Engineer: How does a binder grip a largely helical surface where small alanines and a tyrosine lie among polar and charged side chains? That is the problem this DUF3574 domain-containing protein poses for an 80-residue minibinder.

The target is: MAKLIAGRLGALLLSGCISGSEARLAAAGPCRVGAPMVETMLFLGMARPDGSVSRYEFQQFIAAEVAPRWKEGFTILEGEGLWLSEQRGVTEHESSRVPERFHDGGAEASAGVEAIRDAYIKTFEEDAMLRTDRTTCADF

The starting binder, our first reference, is: MATNAEFYHHLATNPVELDGEPGWIPSGNMQTEDLPGGRARIRAELINPRDETAIVDLLARVYDDDSIEVEVTEIRERFR

Predicted structure:
Amino acid sequence: MAKLIAGRLGALLLSGCISGSEARLAAAGPCRVGAPMVETMLFLGMARPDGSVSRYEFQQFIAAEVAPRWKEGFTILEGEGLWLSEQRGVTEHESSRVPERFHDGGAEASAGVEAIRDAYIKTFEEDAMLRTDRTTCADF
Amino acid sequence: MATNAEFYHHLATNPVELDGEPGWIPSGNMQTEDLPGGRARIRAELINPRDETAIVDLLARVYDDDSIEVEVTEIRERFR
């Protein structure tokens, strides 16, 4: 059974007065330190149809697809995803890696993120992956 | 002299050999120290196709045409 990936979009980001940014609580006022930036996280699952993505394969992907697009730097977090499969009645577990980058929120930056997502899906035969964007204050 | 990012890219696209075993690419911390004569000392964590990791020292030479050559000078630690 295919996984359901909620949040295809904007299902919530939609309508409502304060929701002109409501799905995201507005950052309080101007930044006290740094400047507004968009924090993007990509949740890259390590499971694949015939096994798992090895650490070596992941590093090859990072070198080929992520580092060249995110030359100013990024962080990779590690995570574990757990969810109840209603079809199988068991909790499913999937390790994940979460590249994180801060950027200006422009169309070019977003297109670069989508290029990484597309490359990961094609390389590892994923159905989809979660991307989250969030405005925050950042100082480098 | 080449930057840390340029050394990273070189090592990632030109995997090194350790103890006769090819395929090692960067996987963690990498630190670079410039040396006289267009050289640099690199300490890097590498990973191989079997997901084994190692910490190595390399000597790099950057030529006038920006080409890079590296040589592993010591395997400091190796993990599985």

Analyst: All structures and outcomes here are computed predictions, untested by experiment.

Engineer: The first mutant pairs Ala12Ser with Ile47Thr. The binder's helical Ala12 grazes target Ala63, and its strand residue Ile47 rests against target Arg55, Tyr56 and Gln59. Does the modelled complex tighten or loosen?

Analyst: It loosens greatly, and no reliable pose emerges. Both substitutions add a hydroxyl that may be costly to bury, but their effects cannot be separated.

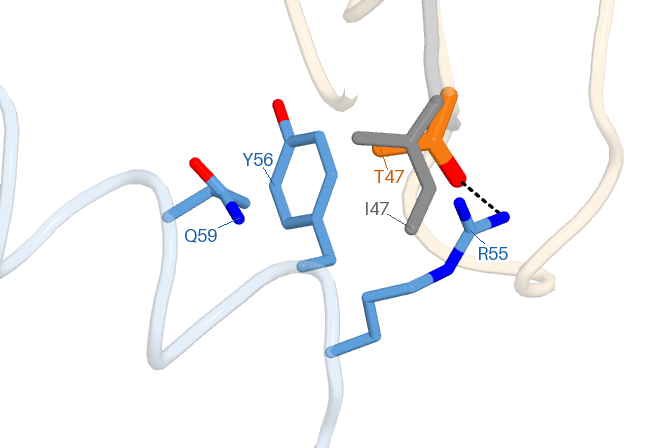
Ile47Thr is shown with the old side chain gray, the new one orange, and target Arg55, Tyr56 and Gln59 blue. These views use one predicted model apiece and draw its polar contacts as dashes; the discussion ignores those that don't recur across predictions.

Engineer: Would Ile47Met alone, at that same three-residue patch, mature affinity?

Analyst: Yes, predicted affinity improves, making this the reference. Met47 touches Tyr56 and Gln59. Binder His9 meets target Ala64, and the backbones of binder Ala12 and Pro26 hydrogen-bond to target Gln60 and Gln59, although binder Asp51 loses its bond to Tyr56. Flexible methionine may let the binder settle differently.

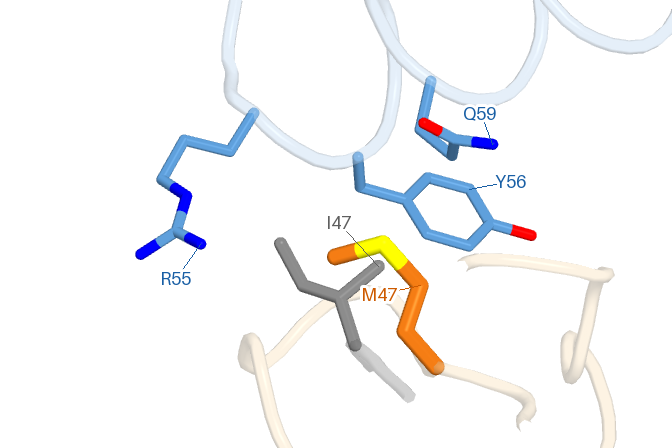
Ile47Met is shown beside target Arg55, Tyr56 and Gln59.

Engineer: Binder Ala12 now also contacts target Ala63 and Ala64, while binder Thr13 brushes Ala64. Tell me if Ala12Gly with Thr13Glu compromises binding.

Analyst: It doesn't; predicted binding strengthens, and both are kept. The new residues only skim those alanines, but binder Glu6, Tyr8 and His9 gain polar contacts with the target. The pair may reseat the first helix.

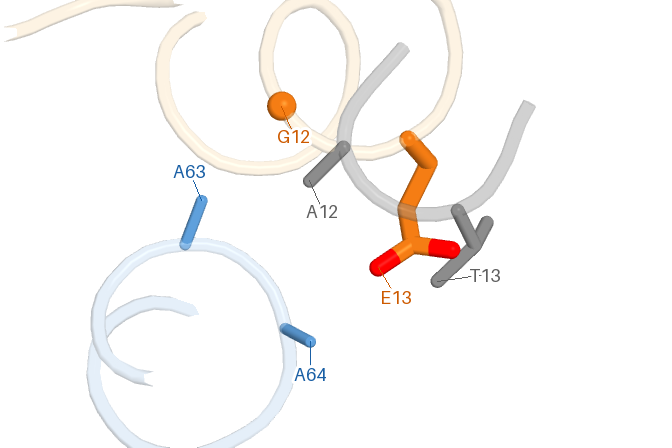
Ala12Gly and Thr13Glu are shown with target Ala63 and Ala64.

Engineer: Binder Ile75, on the sixth strand, has no steady target contact. Does Ile75Val tighten or loosen the complex?

Analyst: Neither; the modelled complex is essentially unchanged, so the reference stays. Valine makes no lasting contact either.

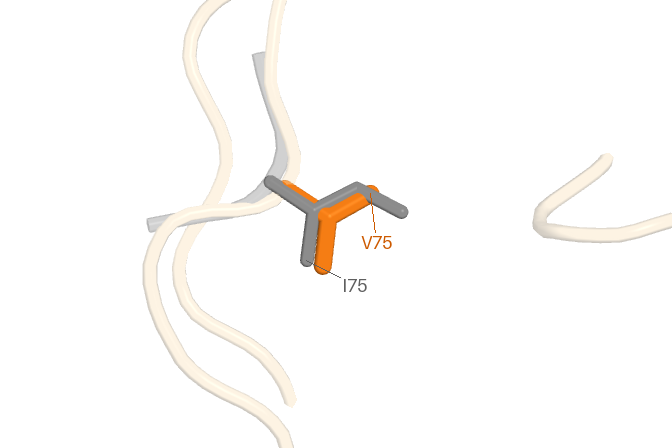
Ile75Val is shown with no target residue close enough to draw.

Engineer: Binder His9 hydrogen-bonds to the target's Ala63 backbone and touches its Ala64 and Pro68. Would His9Arg mature affinity?

Analyst: No, it erodes predicted affinity. Arginine still touches both but bonds to the Ala64 backbone instead. Binder Gly12 gains a bond to target Gln60, while Glu6 and Tyr8 lose their polar contacts, suggesting that the longer side chain shifts the helix.

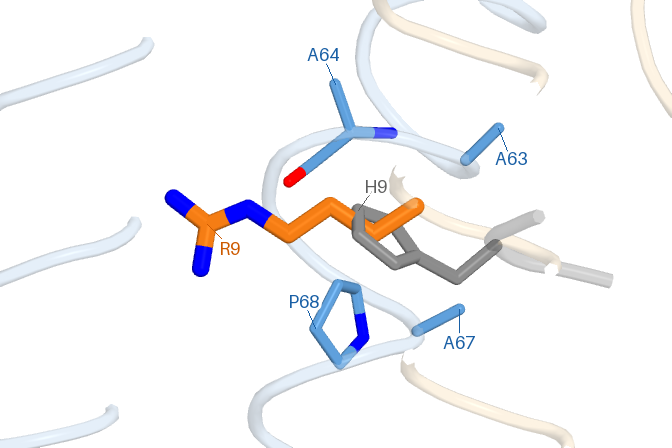
His9Arg is shown with target Ala63, Ala64, Ala67 and Pro68.

Engineer: Binder Tyr8 hydrogen-bonds to target Gln59 and lies against Ala63. Does Tyr8Phe compromise binding?

Analyst: No, predicted binding is intact, though the reference keeps tyrosine. Phenylalanine contacts target Ile62, Ala63 and Ala67, so nonpolar packing may offset the lost bond.

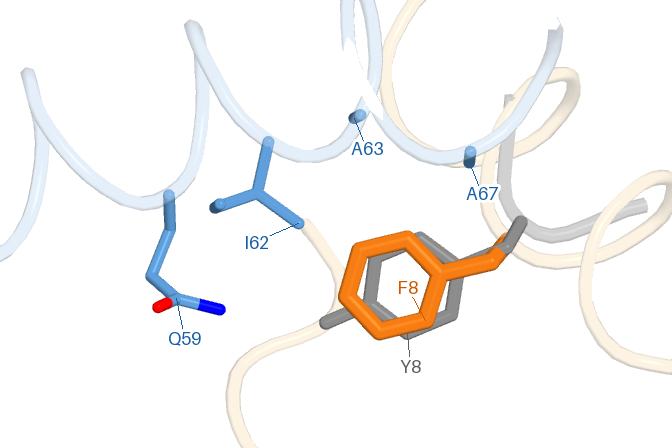
Tyr8Phe is shown with target Gln59, Ile62, Ala63 and Ala67.

Engineer: Binder His9 engages target Ala63, Ala64 and Pro68, and binder Met47 now covers target Arg55, Tyr56 and Gln59. Does His9Ile with Met47His tighten or loosen the complex?

Analyst: The modelled complex loosens greatly, with no dependable placement. Isoleucine cannot make histidine's side-chain hydrogen bond, and histidine may be too polar for position 47; either could be responsible.

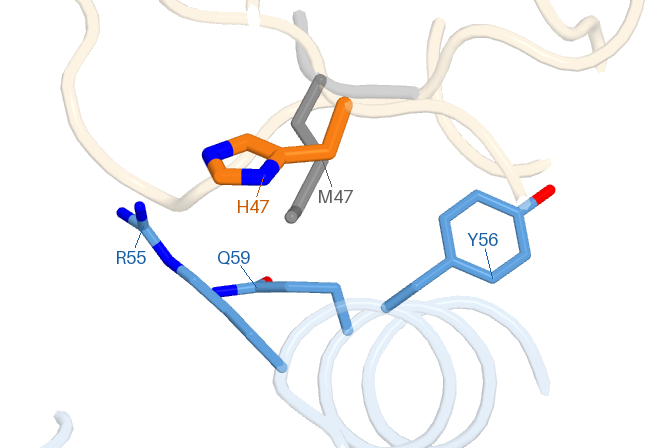
Met47His is shown with target Arg55, Tyr56 and Gln59.

Engineer: Binder Glu6 lies against target Lys71 and forms a salt bridge with it. Is Glu6Ser affinity-maturing?

Analyst: No, predicted affinity stays flat, and Glu6 remains. Serine loses the contact, so the bridge probably adds little, as is common for charge pairs exposed to water.

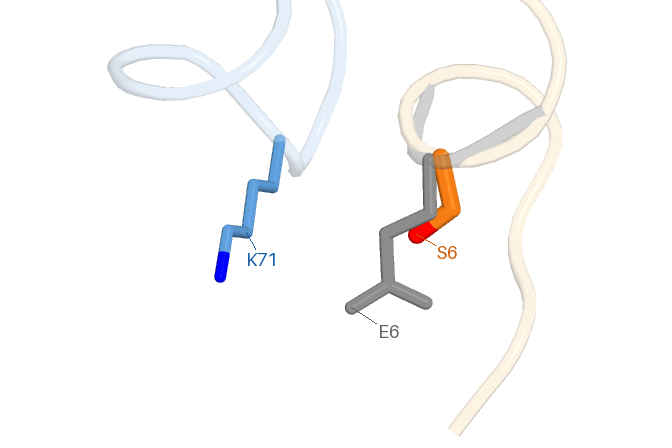
Glu6Ser is shown with target Lys71.

Engineer: Binder Asp51, on the fifth strand, currently touches target Arg55 and pairs with its charge. Tell me if Asp51Met compromises binding.

Analyst: Yes, predicted binding is compromised. Methionine still touches Arg55 but cannot form the salt bridge, and binder Met47 loses target Gln59. Lost charge or added bulk could explain it.

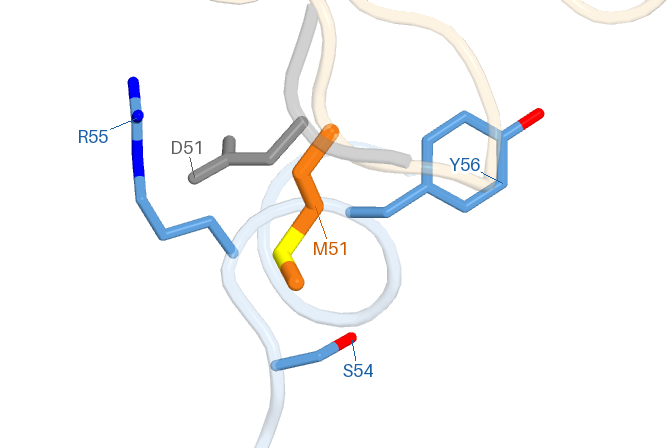
Asp51Met is shown with target Ser54, Arg55 and Tyr56.

Engineer: Ala2, in the binder's opening loop, has no stable target contact. Does Ala2Leu tighten or loosen the complex?

Analyst: It tightens the modelled complex and joins the reference. Leucine makes no steady contact itself, but binder Thr3 bonds to the target's Lys71 backbone, and binder Ala5 meets target Ala67. The effect appears indirect.

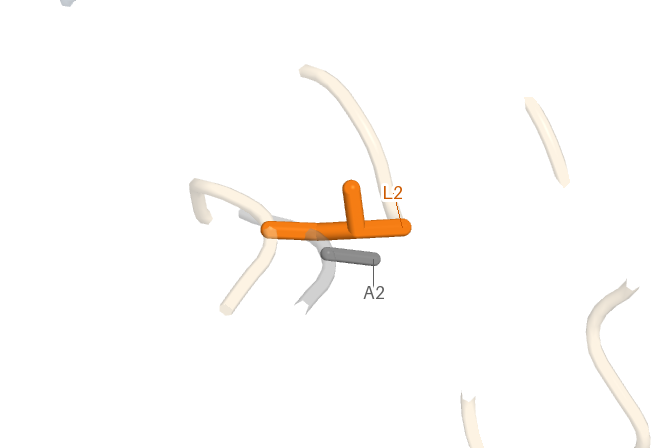
Ala2Leu is shown with no target residue within drawing range.

Engineer: Neither Met30 nor Ile75, both on binder strands, steadily touches the target. Would Met30Phe with Ile75Val mature affinity?

Analyst: No, computed affinity erodes. Neither new residue engages the target, yet binder Thr3, Ala5 and Glu6 lose contacts. Ile75Val was neutral earlier, which casts suspicion on Met30Phe, though the contacts don't show how it would act.

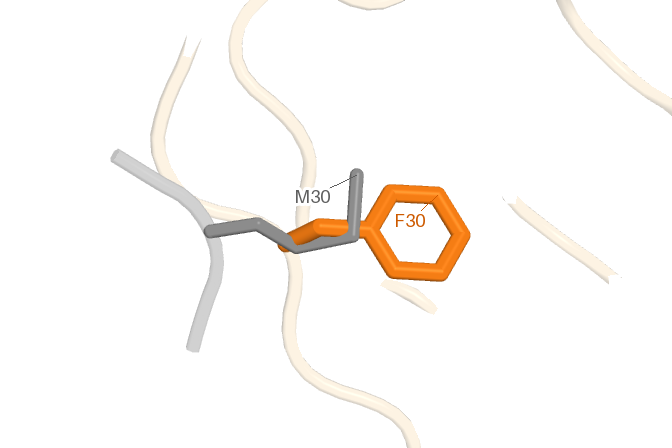
Met30Phe is shown with no target residue near enough to include.

Engineer: Binder Ile25, on the second strand, sits against target Tyr56, Gln59 and Gln60, and Met47 against Arg55, Tyr56 and Gln59. Does Ile25Leu with Met47Gly compromise binding?

Analyst: Yes, predicted binding weakens. Leu25 loses Gln60, and Gly47 only grazes Tyr56. Removing a side chain probably leaves a gap, although both substitutions may contribute.

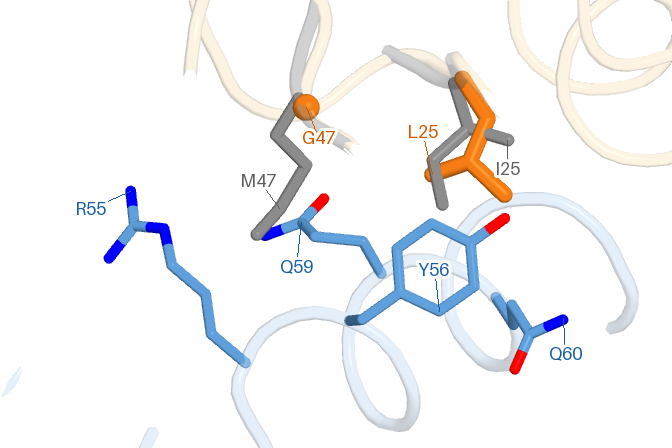
Ile25Leu and Met47Gly are shown with target Arg55, Tyr56, Gln59 and Gln60.

Engineer: Asn4, in the binder's first helix, has no regular target partner. Does Asn4Asp tighten or loosen the complex?

Analyst: Neither, in the model, so the reference stands. Aspartate finds no partner either, and a new contact between binder Tyr8 and target Ile62 brings no evident benefit.

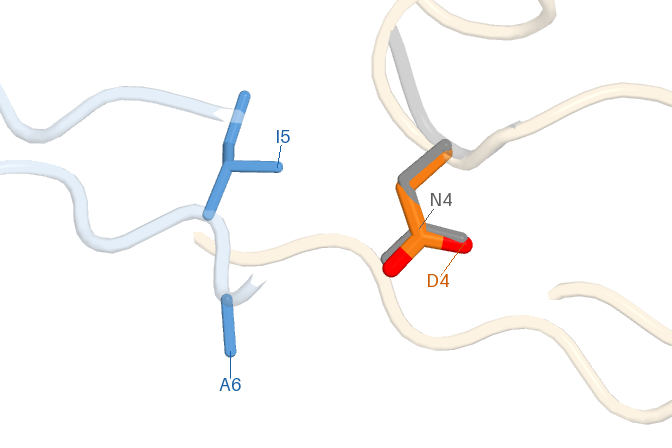
Asn4Asp is shown near target Ile5 and Ala6, with the old binder laid onto the new pose.

Engineer: Binder Gly37 lies in a loop without steady target contact. Would Gly37Asp mature affinity?

Analyst: No, expected affinity stays flat, and glycine stays. Aspartate also stays off the interface, which probably explains the tolerance.

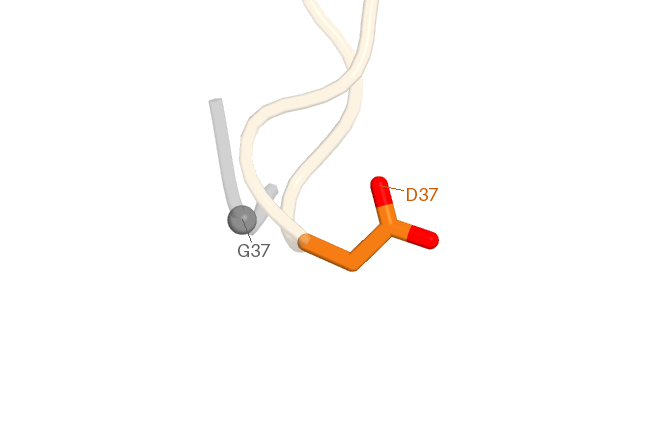
Gly37Asp is shown with no target residue close enough to appear.

Engineer: Binder Tyr8 bonds to target Gln59 and touches Ala63 and Ala67, while Met47 still covers Arg55, Tyr56 and Gln59. Tell me if Tyr8Leu with Met47Ile compromises binding.

Analyst: It doesn't; predicted binding strengthens, and this mutant becomes the reference. Leu8 fits against target Ile62, Ala63 and Ala67, and Ile47 keeps methionine's partners. Binder Asp51 trades its salt bridge for a bond to the target's Tyr56 backbone. Leucine plausibly suits that nonpolar patch, and methionine beat isoleucine earlier, but neither substitution is isolated in this background.

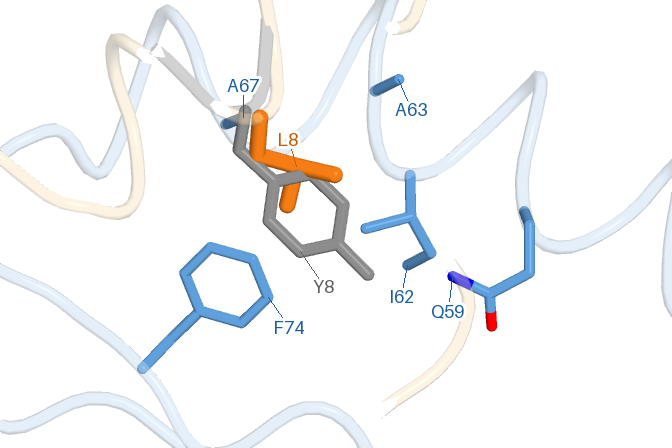
Tyr8Leu is shown with target Gln59, Ile62, Ala63, Ala67 and Phe74.

Engineer: With binder Asp51 now bonded to that backbone, does Asp51Thr tighten or loosen the complex?

Analyst: Neither; the modelled complex holds about as well, and Asp51 stays. Threonine merely brushes Tyr56, so the bond seems dispensable. It may fare better than methionine because it is compact, or because there is now no salt bridge to lose.

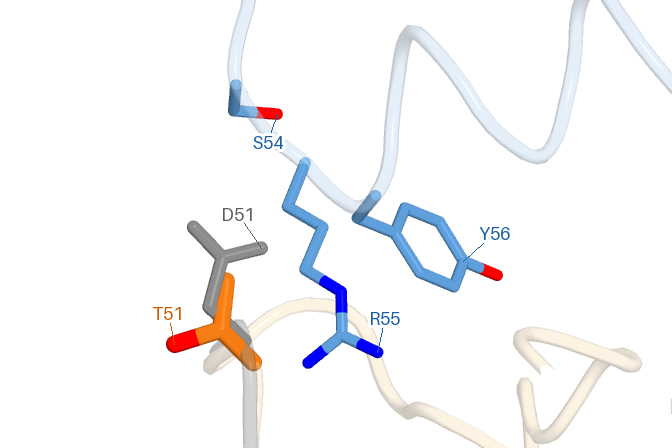
Asp51Thr is shown with target Ser54, Arg55 and Tyr56.

Engineer: Which design is best overall?

Analyst: The one carrying Ala2Leu, Tyr8Leu, Ala12Gly and Thr13Glu, with position 47 back at isoleucine. It is predicted to bind far better than the start, with a confidently modelled interface.

Its sequence is: MLTNAEFLHHLGENPVELDGEPGWIPSGNMQTEDLPGGRARIRAELINPRDETAIVDLLARVYDDDSIEVEVTEIRERFR

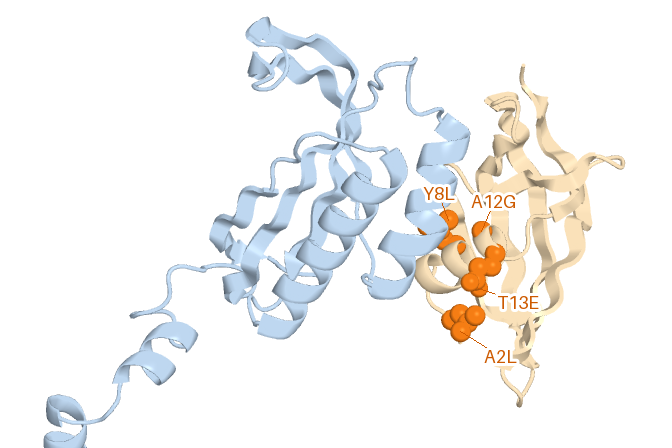
The whole final complex is shown with the target pale blue, the binder pale orange, and side chains that differ from the start as orange spheres.

Engineer: What does this target want from a binder?

Analyst: The predictions favor covering two patches. Around target Arg55, Tyr56, Gln59 and Gln60, they favor nonpolar packing from binder Ile25, Pro49 and isoleucine or methionine at 47, supported by Ser27, a backbone hydrogen bond from Gly23, and compact aspartate or threonine at 51.

From target Ile62 to Lys71, they favor a binder helix with a hydrophobic side chain at 8 and histidine at 9, aided by Thr3 and Ala5. Leu2 and the Gly12 and Glu13 pair seem to help indirectly, while the Glu6 salt bridge and Tyr8 hydroxyl appear optional.

They disfavor arginine at binder position 9 and methionine at 51. On the less certain evidence of paired substitutions, they also argue against phenylalanine at 30 and against glycine or a polar side chain at 47.